# Side-chain replacements in a minibinder against a PEP-CTERM protein

The target is a PEP-CTERM protein-sorting domain-containing protein from Maritimibacter sp. 55A14: MAAGLGGGAANAATYPTFVLDTDASSISTNITGSICLSCSITGNFASGAQNFSWTPTSPTDSIFVNDFFVWDVSGFGGATFDVQVDLAFSDPDAASTSGSGSGFFKTFFGKFSGGGLWWTSTPSVTFAQGSVLDVVFEGPSVLGWGNSVETGATFTGAPISPVPLPSAGLLLLGALGGVGFAARRKRRAA

The starting design is a 66-residue helical minibinder: FSWEDFHRDYEEFLRDPEAFADRERQEYLEKYGEYMSPAERDLWENHPEKIYQFYKNVFDLYRRNQ

The target site combines strand residues, including I35, T80, F104, K106 and W118, with loop residues such as L37, F76 and V142. All structures here are predicted, and every outcome is computed from them rather than measured. Each trial modifies the template, meaning the best design so far. Replacements always refer to the binder.

## Trial 1: I51F/L61I

Q: In binder helix 4, I51 touches target I35, while L61 lies against target S102, G103 and W118. What does I51F/L61I do?

A: The modelled interaction gets stronger, and this design becomes the template. F51 stays on I35, and I61 adds target T80 to the leucine's partners. Binder F54 and N57 also reach T80, although binder E24 loses its salt bridge to target K106. A closer fit around T80 may explain the gain, but neither replacement can be credited alone.

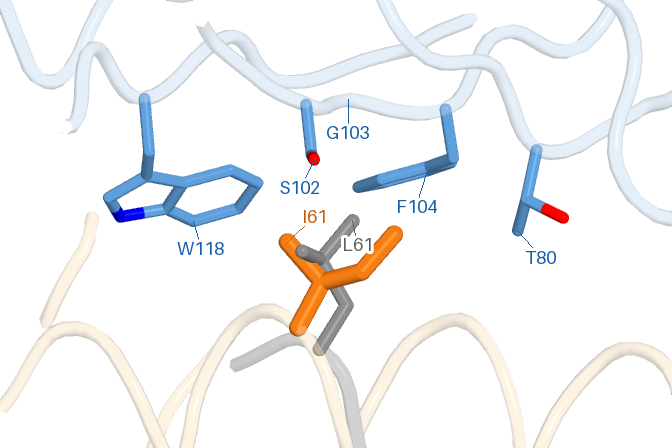
L61I beside target T80, S102, G103, F104 and W118, with the old side chain gray, the new one orange and target residues blue. Throughout, dashed lines are the polar contacts of just the one model drawn; some don't hold up in repeat predictions, and the text doesn't count them.

## Trial 2: K50W

Q: Binder K50, in helix 4, only grazes target I35. How does K50W fare?

A: The modelled interaction is about the same, so the template stays. W50 merely brushes target S34 and I35, probably burying too little of its ring to matter.

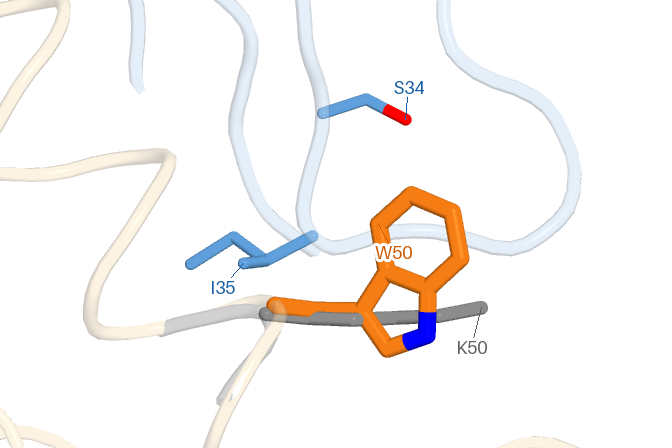
K50W near target S34 and I35.

## Trial 3: F6G/I61L

Q: F6, in binder helix 1, rests on target F104 and W118; I61 meets target T80, S102, G103 and W118. What follows from F6G/I61L?

A: The modelled interaction gets much weaker, and the pair is dropped. G6 makes no lasting contact with the target, and L61 loses S102. Glycine removes an aromatic ring and tends to destabilize helices, making it a plausible cause, though I61L may contribute.

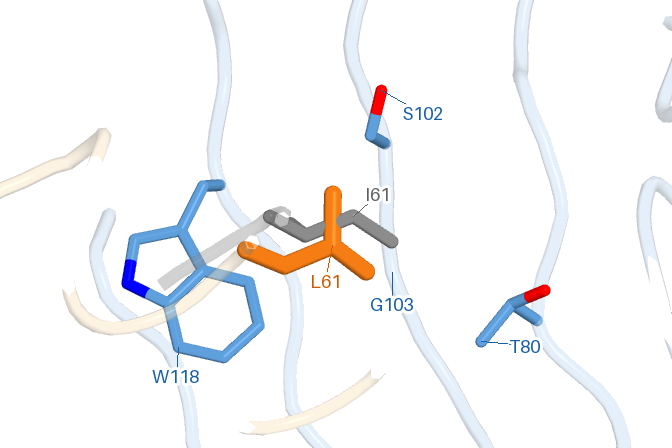
I61L with target T80, S102, G103 and W118.

## Trial 4: F6Y/F54N

Q: Binder F6 contacts target F104 and W118, and F54, in helix 4, covers target I35, G78, A79 and T80. What happens with F6Y/F54N?

A: A much weaker modelled interaction results, leaving the template in place. N54 retains only I35. Y6 keeps F104 but trades W118 for target V142 and G115, hydrogen bonding to the G115 backbone. A small polar amide probably cannot replace the ring over the strands, but the shift at position 6 could also be costly.

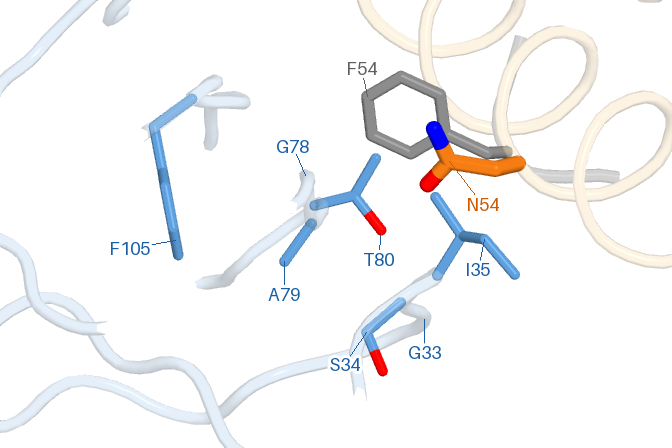
F54N among target residues including I35, G78, A79 and T80.

## Trial 5: L43Y/W44Y

Q: In binder helix 3, L43 touches target C36, and W44 touches target I35 and G77. What is the effect of L43Y/W44Y?

A: Little changes in the modelled interaction, and the template is retained. Y43 spans target I35, C36 and L37. Y44 contacts I35 and F76 and hydrogen bonds to the I35 backbone. Either the new contacts add little or the replacements offset each other.

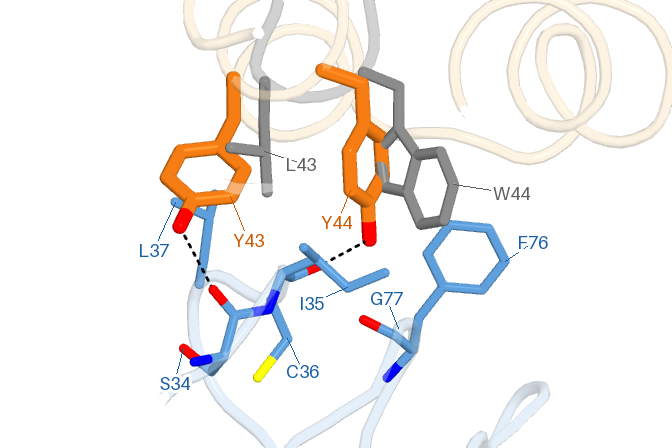
W44Y and L43Y near target I35, C36, L37, F76 and G77.

## Trial 6: F1M/I61L

Q: F1, at the binder's N-terminus, leans on target V142, and I61 sits against target T80, S102, G103 and W118. How does F1M/I61L compare?

A: The modelled interaction gets weaker, so neither replacement is kept. M1 only skims V142, and L61 loses S102 and W118. Looser packing at either position could be responsible.

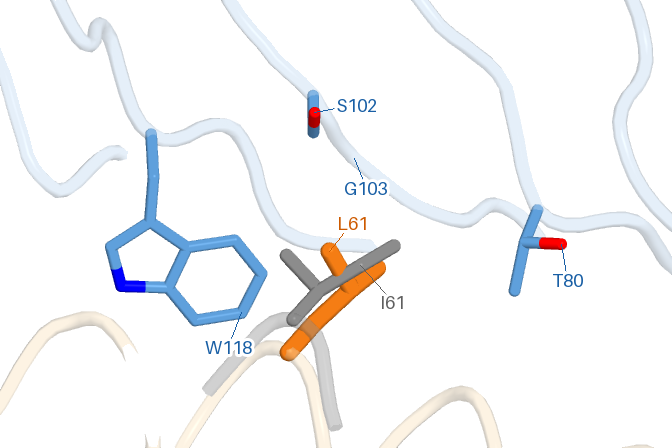
I61L alongside target T80, S102, G103 and W118.

## Trial 7: I61S

Q: Binder I61 occupies the patch formed by target T80, S102, G103 and W118. What does I61S do?

A: Serine makes the modelled interaction weaker and is not adopted. It touches and hydrogen bonds to W118 but misses the rest of the patch. Binder N57 also loses T80, and binder R64 loses its hydrogen bond to S102. The new bond apparently cannot make up for the missing nonpolar bulk.

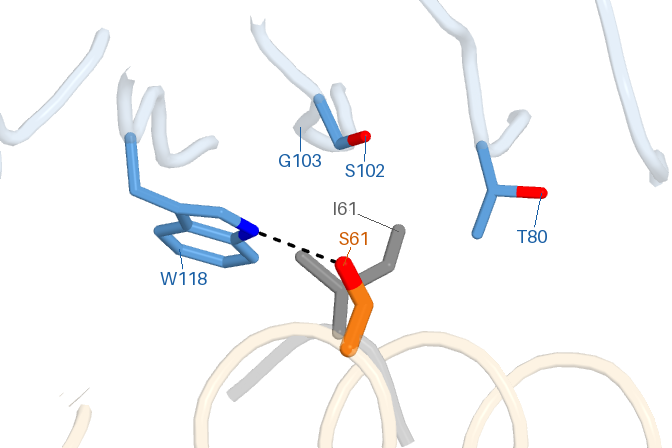
I61S facing target T80, S102, G103 and W118.

## Trial 8: K50I

Q: Binder K50 has only a glancing contact with target I35. What comes of K50I?

A: The modelled interaction holds roughly steady, as does the template. I50 settles against I35, but other binder residues already cover that side chain, which may leave little to gain.

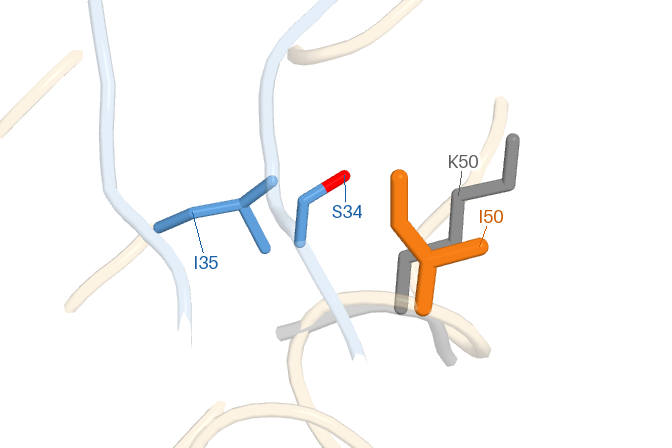
K50I next to target S34 and I35.

## Trial 9: W44Y

Q: Binder W44 lies against target I35 and G77. How does W44Y fare alone?

A: The modelled interaction gets stronger, making this the new template. Y44 hydrogen bonds to the I35 backbone and rests on target F76. Elsewhere, binder Y32 gains contact with F76, and N57 bonds to the backbone of target T32. Tyrosine seems to suit this spot by pairing a ring with a well-placed polar group. In trial 5, L43Y apparently cancelled the benefit.

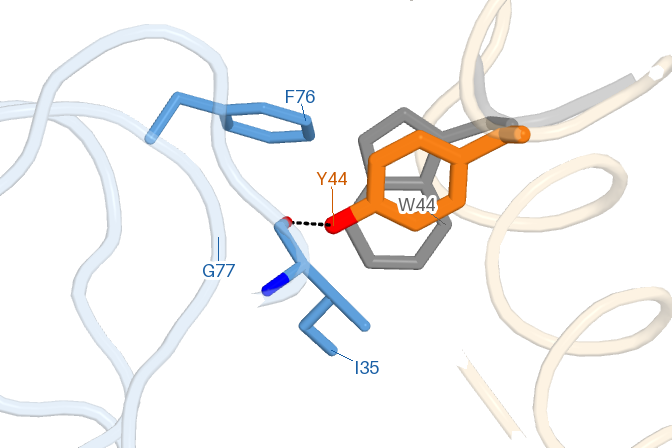
W44Y with target I35, F76 and G77.

## Trial 10: A39E/L43Y

Q: In binder helix 3, A39 grazes target L37, while L43 contacts target I35 and C36. What happens with A39E/L43Y?

A: This pair yields a weaker modelled interaction and is discarded. E39 still only grazes L37, while Y43 adds L37 to the leucine's partners. The contacts do not explain the loss. Trials 5 and 9 cast suspicion on Y43, though E39 may share the blame.

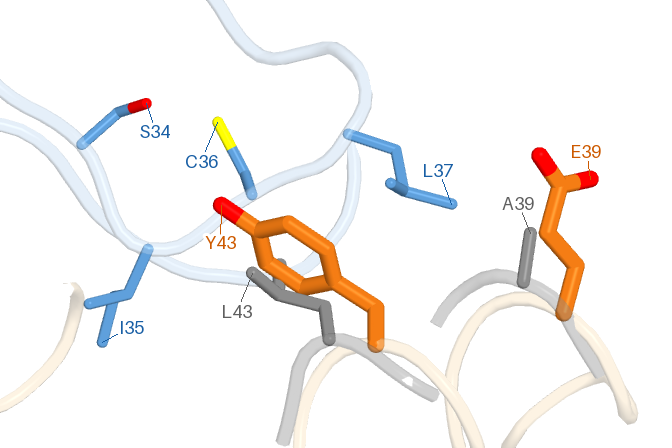
L43Y and A39E near target S34, I35, C36 and L37.

## Trial 11: Y62I

Q: Y62, in binder helix 4, lies against target W118. What is the effect of Y62I?

A: The modelled interaction gets weaker, and tyrosine stays. I62 still touches W118, but binder W3 loses target W118 and P140, and binder F1 moves from target V142 to W118. The tyrosine ring may help hold the binder's N-terminal aromatics in position.

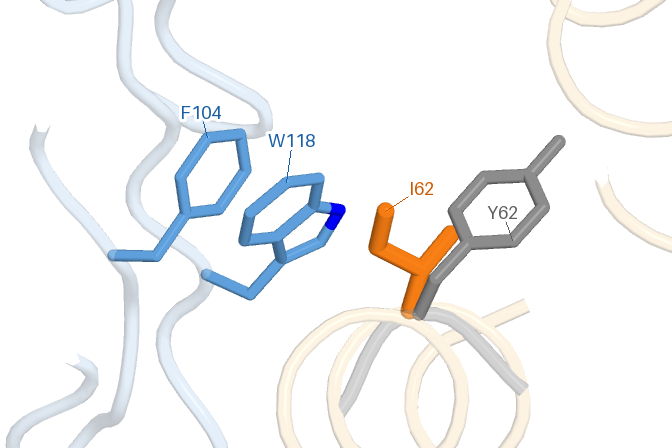
Y62I beside target F104 and W118.

## Trial 12: E40Y

Q: E40, in binder helix 3, touches target L37 and F76. What does E40Y do?

A: The modelled interaction is essentially unchanged, so E40 remains. Y40 adds target C36 and hydrogen bonds to the backbones of L37 and F76. However, binder Y35 loses target F109 and binder L43 loses target I35, perhaps balancing the gains.

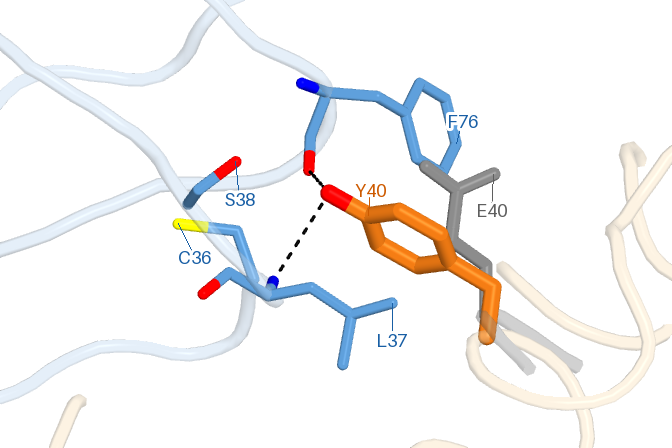
E40Y with target C36, L37, S38 and F76.

## Trial 13: N65H

Q: N65, near the end of binder helix 4, contacts target W118. How does N65H compare?

A: It leaves the modelled interaction much as it was and is not carried forward. H65 also touches W118, suggesting that either polar side chain can serve here.

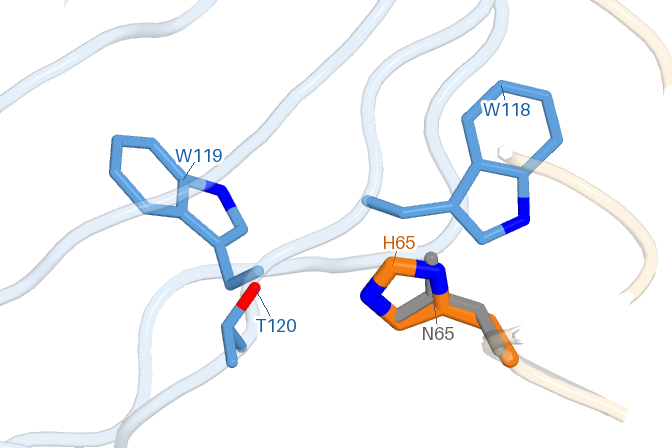
N65H near target W118, W119 and T120.

## Trial 14: Y32R/K50R

Q: Y32, in binder helix 2, meets target F76 and F108, while K50 brushes target S34 and I35. What follows from Y32R/K50R?

A: The modelled interaction stays about level, and the template stands. R32 keeps both aromatic partners. R50 hydrogen bonds to target S34 and to the backbones of S34 and C36. Such bonds may gain little if they simply replace bonds to water, though the two replacements could also offset each other.

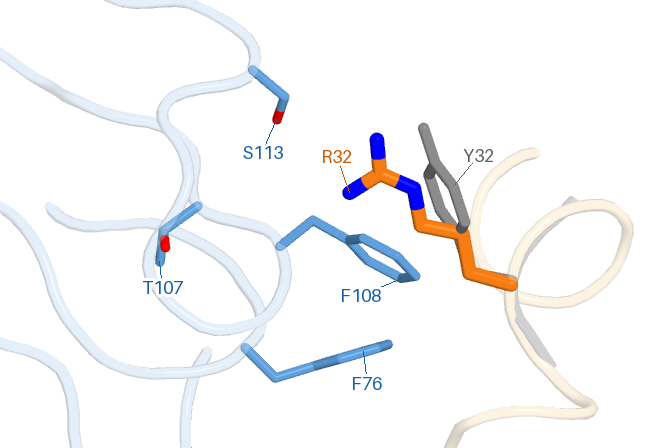
Y32R with target F76, T107, F108 and S113.

## Trial 15: Y32F

Q: Binder Y32 rests against target F76 and F108. What happens with Y32F?

A: There is no appreciable change in the modelled interaction, so Y32 is kept. F32 has the same partners, suggesting that the hydroxyl contributes little.

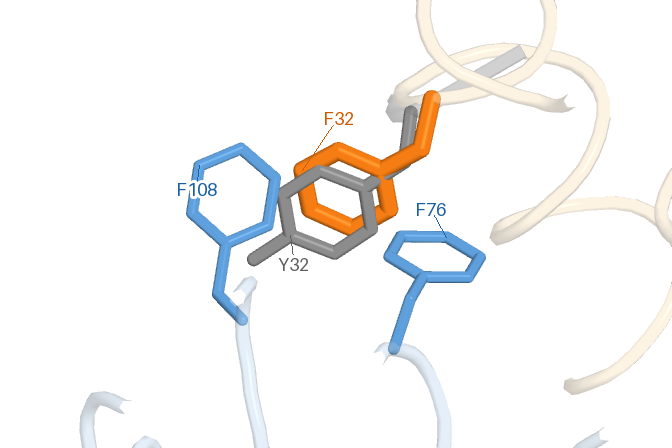
Y32F beside target F76 and F108.

## The final design

The best design comes from trial 9 and carries W44Y/I51F/L61I. Its interface is confidently predicted, and its modelled interaction is much stronger than that of the starting design.

Final sequence: FSWEDFHRDYEEFLRDPEAFADRERQEYLEKYGEYMSPAERDLYENHPEKFYQFYKNVFDIYRRNQ

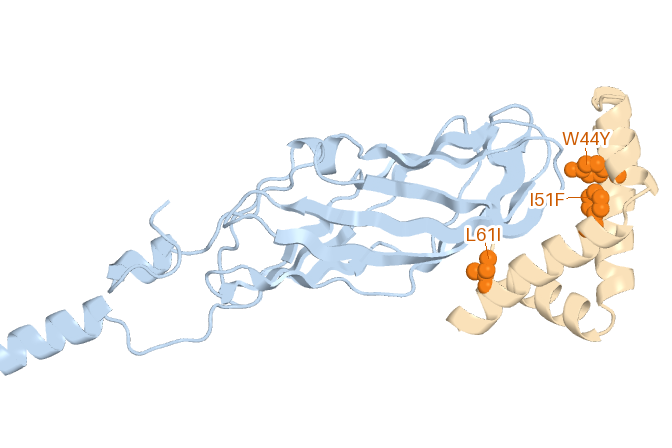
The final complex, with the target pale blue, the binder pale orange and side chains that differ from the start as orange spheres.

## What this target wants from a binder

The predictions favor broad nonpolar and aromatic coverage, led by binder helix 4. F51 and F54 cover target I35, with F54 extending to G78, A79 and T80. Position 61 suits isoleucine, which spans target T80 to W118. Position 62 favors tyrosine beside W118, and position 44 favors tyrosine, which joins the I35 backbone to the F76 ring.

Binder F1, W3 and F6 complete the coverage of target F104, W118 and V142. The preferences for phenylalanine at 1, 6, 51 and 54, and for isoleucine over leucine at 61, rest on paired replacements and are less certain.

The predictions argue against serine at 61, isoleucine at 62 and tyrosine at 43 beside Y44, and probably against removing the rings at 6 or 54. Positions 32, 40, 50 and 65 tolerate the alternatives tried, and extra contacts or hydrogen bonds there bring no clear predicted gain.